Interviewer: How does the starting design, a 78-residue minibinder, sit on its target, an anti-sigma factor from Actinomycetota?

Target: MISMVGAGSERDARASIELQPQDEAGNWPMQVLVRGLEPSRDRDDFYELWLTRDGRTIASCGRFIVAGGLTTVQLSVPYGLRRYDGWVVTRAGSDEILLTTS

Starting design: SYYDNAELLFSYYREDKDDKNKYTELDLLYITKLKDFEDGKDFYHLEVPYYDGLTLYSHIYEFDTFEDALKKAKKILA

Co-folded model of the target and the binder:
């Protein structure tokens, strides 16, 4: 399990990532639980999970909408995770880091 | 990010949604040509939208060629 804590304007936000076994397509499914992010007003108001390396946002792990309370989403990524050293969540159209693993 | 140099190659909106005028970026199935951040090799992503009855999110698949990405997309849309 990978834990994320709030940063920037969303200091109270929290998330966890549970990686699942690699599937037949070669993808890595993951369950993401998120709370404390501002609820999405519409489908354009999404969040995005990213893999990072050396402080750089590199690979998208998918986009998602949040509701009030706990949001659970099932993401799936094609990457071997060894090339990366962290995770961040951003809001659509923004480079601001809202959640981070470090 | 990979998207600094991304090239959109394919996109599809599902016409059977109840409100066609409210399609957004997250409703889109699309294929993007990307370059690896270390060696610059071309590769392709297919991003597929899903709705589980509670929330909307996307999955990402990776392919060596556009043809393979499009083949997967056609299977999903069939």
């Amino acid at each position: 399990m990978i834990s994320m804590v709030g940063a920037g304007s969303e200091r109270d936000a929290r998330a966890s990532i549970e990686l699942q076994p690699q599937d037949e397509a070669g993808n890595w499914p993951m369950q993401v639980l998120v709370r404390g992010l501002e609820p999405s007003r519409d489908r354009d108001d999404f969040y995005e999970l990213w893999l990072t390396r050396d402080g750089r946002t590199i690979a998208s792990c998918g986009r998602f909408i949040v509701a009030g309370g706990l949001t659970t989403v099932q993401l799936s990524v094609p990457y071997g995770l060894r090339r990366y050293d962290g995770w961040v969540v951003t809001r659509a159209g923004s480079d601001e880091i809202l959640l981070t693993t470090s | 990010s990979y998207y600094d140099n991304a090239e959109l190659l394919f996109s599809y909106y599902r016409e059977d949604k109840d409100d066609k005028n409210k399609y957004t970026e997250l409703d889109l199935l699309y294929i993007t040509k990307l370059k690896d951040f270390e060696d610059g090799k071309d590769f392709y992503h297919l991003e597929v939208p899903y709705y589980d009855g509670l929330t909307l999110y996307s999955h990402i698949y990776e392919f060596d060629t556009f043809e393979d990405a499009l083949k997967k997309a056609k299977k999903i849309l069939a």

Designer: Its fourth strand, L56 to E62, runs along the target's strands, making backbone hydrogen bonds to R63, I65 and S76. Its first three residues lie against target W50 and T57 to S60, and its acidic side chains pair with target R43, R63 and R83. All structures and outcomes here come from computational prediction, so real binding may differ.

Interviewer: Binder H59 hydrogen-bonds to the backbone of target Q74 and rests against L75 and S76. Could H59A weaken the interaction?

Designer: Unlikely; predicted binding stays similar. Alanine only grazes target S76, but binder S58 gains backbone hydrogen bonds to Q74 and S76, which may compensate. The starting design remains the parent, the best so far and the base for the next step.

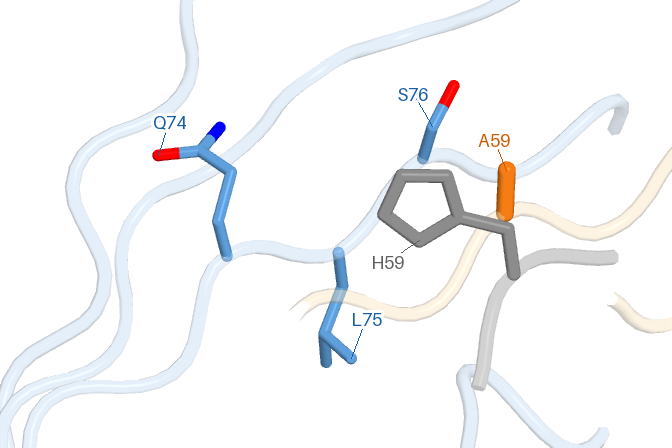
H59A beside target Q74, L75 and S76, with the old side chain gray, the new one orange and target residues blue. Here and below, any dashes link polar atoms that lie close in one sampled model; the text follows the consensus of the predictions, so the two can differ.

Interviewer: Binder Y3 lies against target W50 and S60. Does binding survive Y3K intact?

Designer: No, it is predicted to weaken sharply, and no reliable pose emerges. A flexible, charged lysine probably cannot replace an aromatic ring against tryptophan.

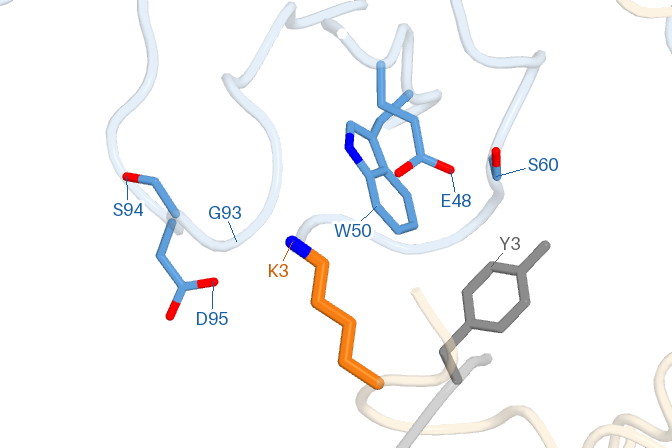
Y3K laid onto the parent's pose, near target W50, S60 and D95.

Interviewer: Binder I60 nestles against target S60, C61, G62 and P78, with backbone bonds to N27 and S76. If the binder carried I60V, would binding get stronger?

Designer: No, it is expected to be far weaker, with no dependable placement on the target. Valine is just one carbon smaller, which suggests this spot needs isoleucine's full reach.

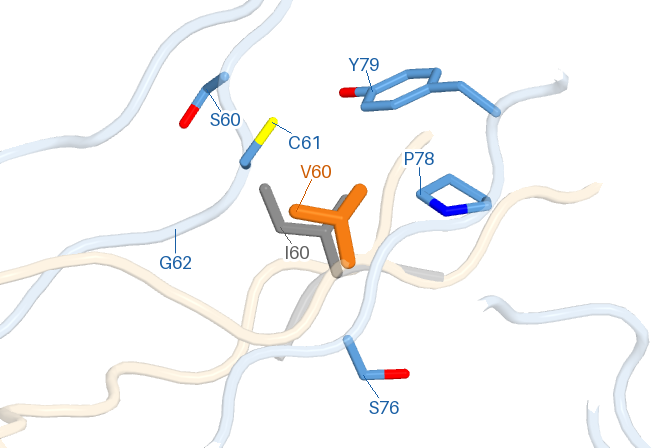
I60V laid onto the parent's pose, near target S60, C61, G62 and P78.

Interviewer: Binder K17 sits near the like-charged target R43, and binder D36 forms a salt bridge with R83. Would swapping in K17R and D36R be an upgrade?

Designer: No, a large predicted downgrade, without a trustworthy pose. D36R plausibly turns attraction into repulsion, while K17R keeps a positive charge near R43. Their effects cannot be separated.

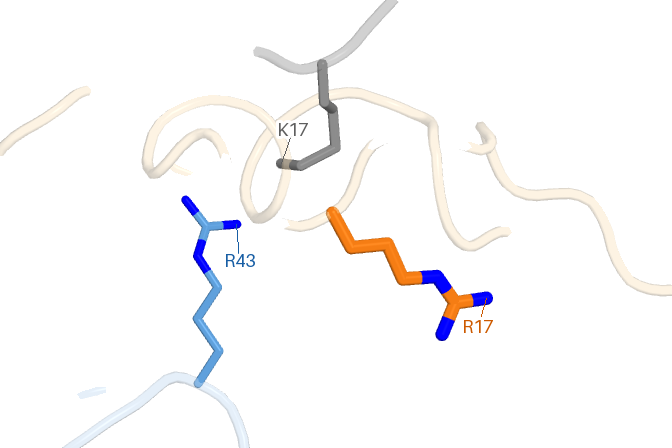
K17R laid onto the parent's pose, near target R43.

Interviewer: Binder L54 has no steady target contact, and E62 leans on target P78. Say I claim L54K with E62Q impairs recognition. True?

Designer: Not true; predicted recognition improves, and this becomes the parent. K54 still makes no steady contact and Q62 still meets P78, so the contacts don't explain the gain. Removing an exposed leucine or a charge beside proline might help, but neither mutation can take sole credit.

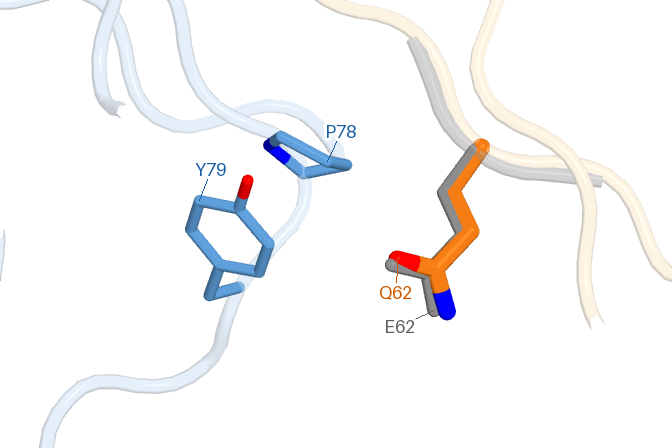
E62Q beside target P78 and Y79.

Interviewer: In this parent, H59 still touches target Q74, L75 and S76. Could H59A weaken the interaction here?

Designer: Yes, it likely does. Alanine again just brushes S76. Binder S58 gains the same backbone bonds as before, but binder L26 loses target R63 and F64. The compensation seems to depend on the surrounding sequence.

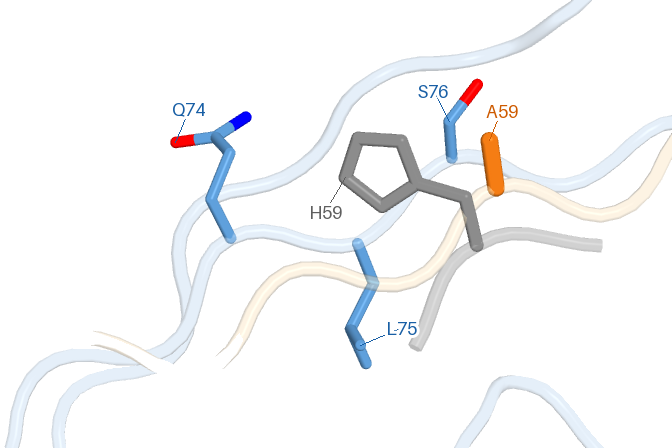
H59A near target Q74, L75 and S76.

Interviewer: Binder F43 makes no steady target contact, while Y57 covers target F64, V73 and Q74. Does binding survive F43V with Y57G?

Designer: No, modelled binding weakens. V43 stays out of contact, G57 only skims the surface, and binder Y2 loses its hydrogen bonds to target I58 and Y84. Glycine probably leaves the hydrophobic patch bare and loosens the strand, though F43V could also disturb the binder's fold.

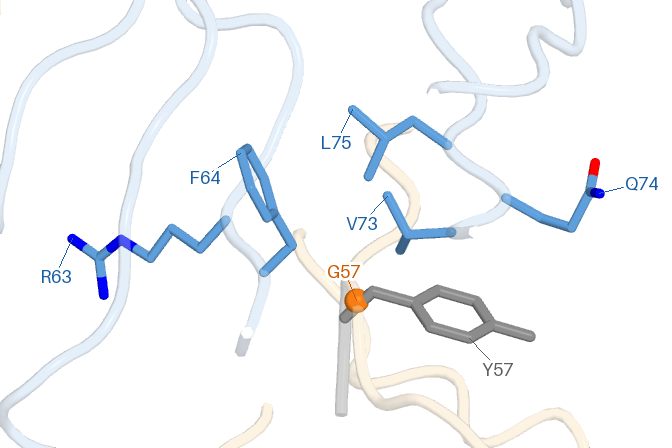
Y57G near target F64, V73 and Q74.

Interviewer: Binder D52 has no steady target contact, and Q62 touches target P78. With D52P and Q62E, would binding get stronger?

Designer: No, it is predicted to fall steeply. Both positions keep their contact patterns, but binder T24 loses target R43 and D44, and L26 loses R63. Proline may strain its loop, or the restored charge may hurt; this step doesn't isolate glutamine's value.

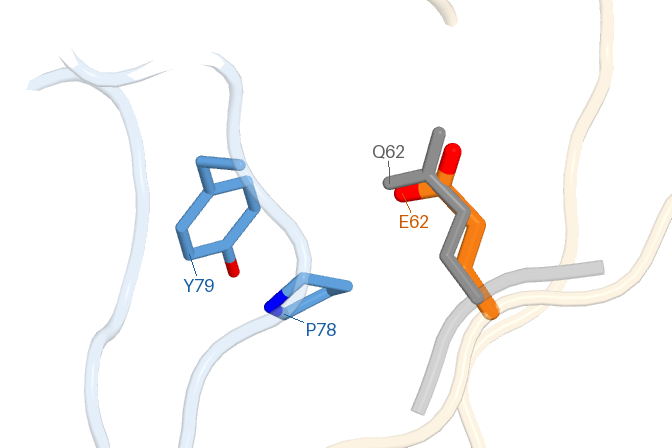
Q62E beside target P78 and Y79.

Interviewer: Binder H45, on the third strand, rests on target Y79. Suppose someone swapped in H45L. An upgrade?

Designer: Yes, a predicted upgrade, and it joins L54K and E62Q in the parent. Leucine keeps the Y79 contact, and binder S1 now touches target W50. Leucine may simply fit against the ring more comfortably than histidine does.

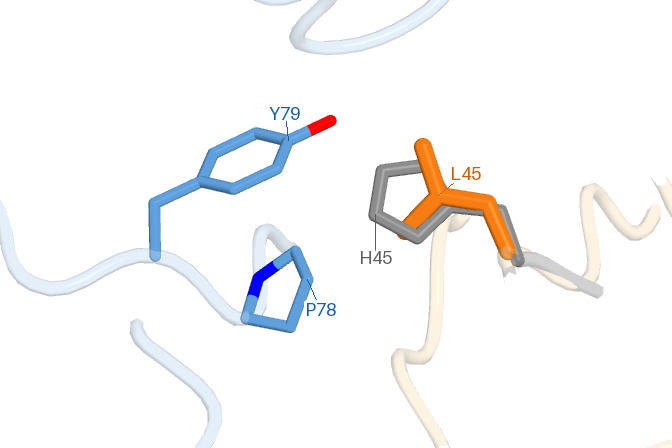
H45L beside target P78 and Y79.

Interviewer: Y3 still lies against target W50 and S60. Is it true that Y3K would impair recognition in this parent?

Designer: True, and severely, by the prediction. This time lysine finds a salt bridge with target D95 and a hydrogen bond to the S94 backbone, but binder S1 loses W50, T57 and I58. The new polar contacts apparently cannot make up for the ring that seats the binder's N-terminus.

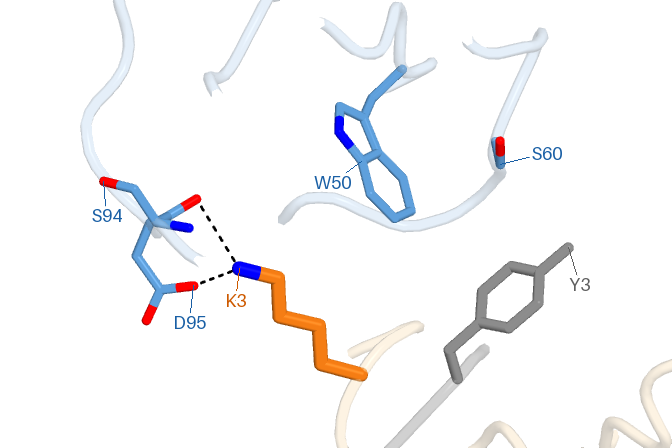
Y3K among target W50, S60, S94 and D95.

Interviewer: Binder S1 touches target W50 and I58 and makes a backbone bond with T57; binder Y51 has no steady contact. Could S1D with Y51Q weaken the interaction?

Designer: Yes, that is the expected result. D1 only grazes target R56, and Q51 scarcely reaches R43. Binder Y2 loses A59 and Y84, and Y3 loses S60. A charge may sit poorly against the nonpolar W50 and I58, although Y51Q could contribute.

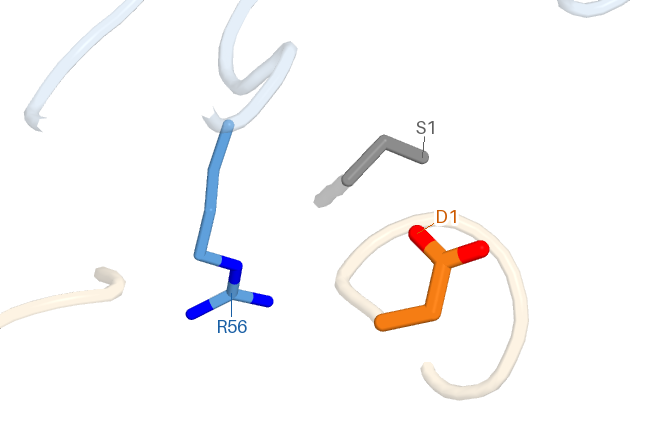
S1D near target R56, with the old binder laid onto the new pose.

Interviewer: Binder L26 lies across target R63, F64 and I65, and Y61 touches N27. Does binding come through L26T with Y61W intact?

Designer: No, the computed loss is large. T26 has no steady contact, W61 only brushes N27 and P78, and the salt bridge from binder E47 to target R63 disappears. Threonine may be too short and polar, or tryptophan too bulky, or both.

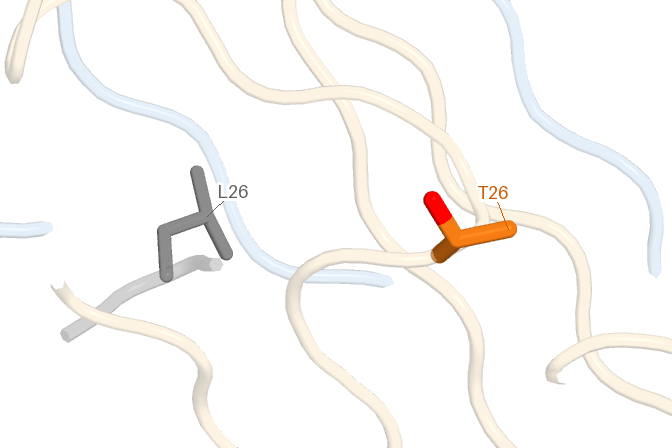
L26T, with the old binder laid onto the new pose and no target residue close enough to draw.

Interviewer: H59 keeps its contacts with target Q74, L75 and S76. If the parent with L45 carried H59A, would binding get stronger?

Designer: No, it is predicted to be far weaker. Alanine hardly touches S76, and S58 gains nothing this time. Binder E47 loses target R63, and Y57 loses F64. Histidine seems to matter more in the improved parents, though the contacts don't fully explain why.

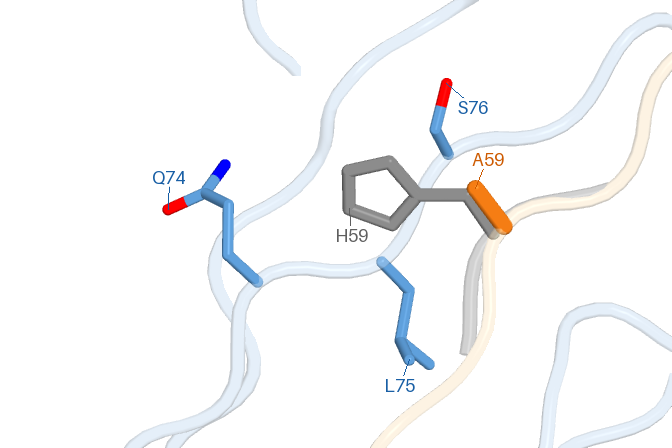
H59A alongside target Q74, L75 and S76.

Interviewer: Back to binder Y57, over target F64, V73 and Q74. Would Y57L be an upgrade?

Designer: No, a predicted downgrade. Leucine keeps only Q74, while binder L26 loses F64, T55 loses V73, and E47 loses R63. Being hydrophobic seems insufficient here; the patch probably needs the breadth of a ring.

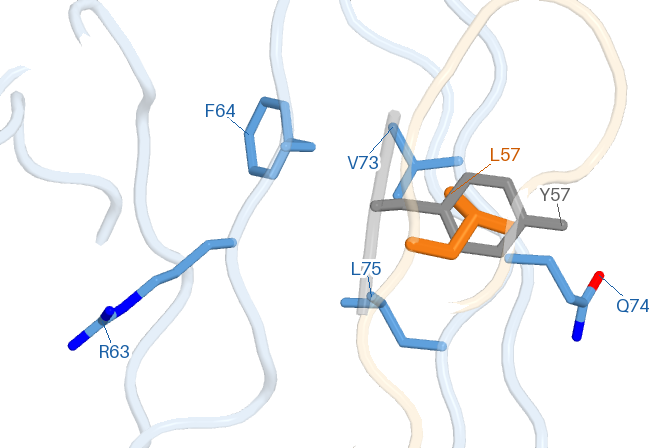
Y57L near target F64, V73 and Q74.

Interviewer: Binder S1 meets target W50, T57 and I58, and Y57 meets F64, V73 and Q74. S1D with Y57G would impair recognition: true?

Designer: True, in the prediction. D1 just brushes target T57, G57 only skims R63, F64 and L75, and binder Y2 loses its hydrogen bonds to I58 and Y84. Both mutations give up close packing, a likely cause, but neither has been tried alone.

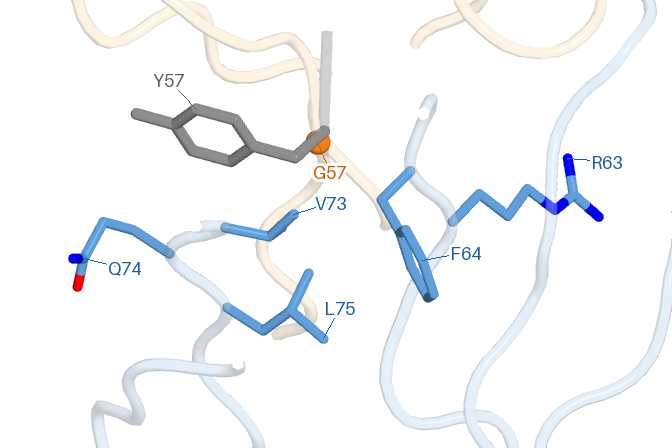
Y57G beside target R63, F64 and L75.

Interviewer: Binder L45 sits against target Y79. Could L45Q weaken the interaction?

Designer: Unlikely; predicted binding stays about level, and the parent keeps leucine. Glutamine hydrogen-bonds to Y79, perhaps offsetting the lost packing. So leucine's earlier advantage over histidine probably isn't a matter of hydrophobicity alone.

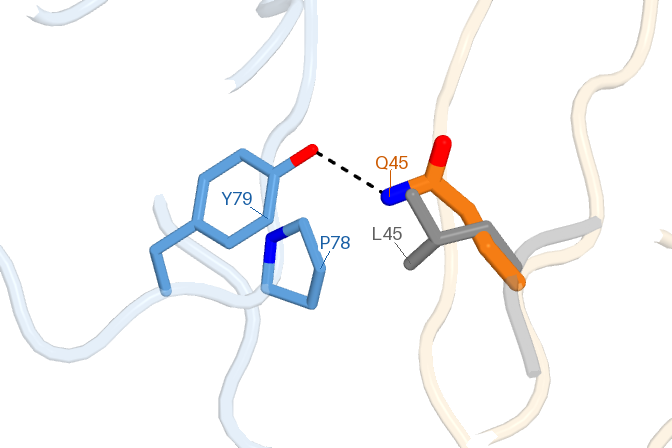
L45Q beside target P78 and Y79.

Interviewer: Which design comes out best overall?

Designer: The one carrying H45L, L54K and E62Q. It is predicted to bind far better than the start, with a confidently modelled interface.

Final design: SYYDNAELLFSYYREDKDDKNKYTELDLLYITKLKDFEDGKDFYLLEVPYYDGKTLYSHIYQFDTFEDALKKAKKILA

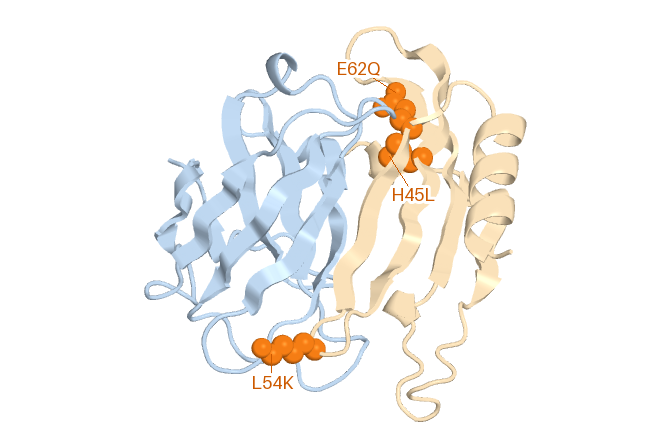
The final complex, with the target pale blue, the binder pale orange and the side chains that differ from the start as orange spheres.

Interviewer: What does this target want from a binder?

Designer: The predictions favor a strand anchored by backbone hydrogen bonds to target R63, I65 and S76, with side chains that fill the surface beside it. On the binder, that means tyrosine at 57 over target F64 and V73, histidine at 59 reaching the Q74 backbone, and isoleucine at 60 against C61, G62 and P78. Away from that strand, they favor tyrosine at 3 against target W50, and leucine or glutamine at 45 against Y79.

Evidence from paired mutations is less certain, but it supports binder S1, L26, Y61, K54 with Q62, and an acid at 36 facing target R83. The best design also pairs binder E38 with target R53 and R83, and E47 with R63.

The predictions argue against shrinking the side chains at 57, 59 and 60, and against trading the ring at 3 for a charge, even one that finds a salt bridge. More tentatively, they disfavor an acid at 1 or a positive charge facing target R83. A mutation tolerated in one parent, as H59A is at first, may prove costly in a better one.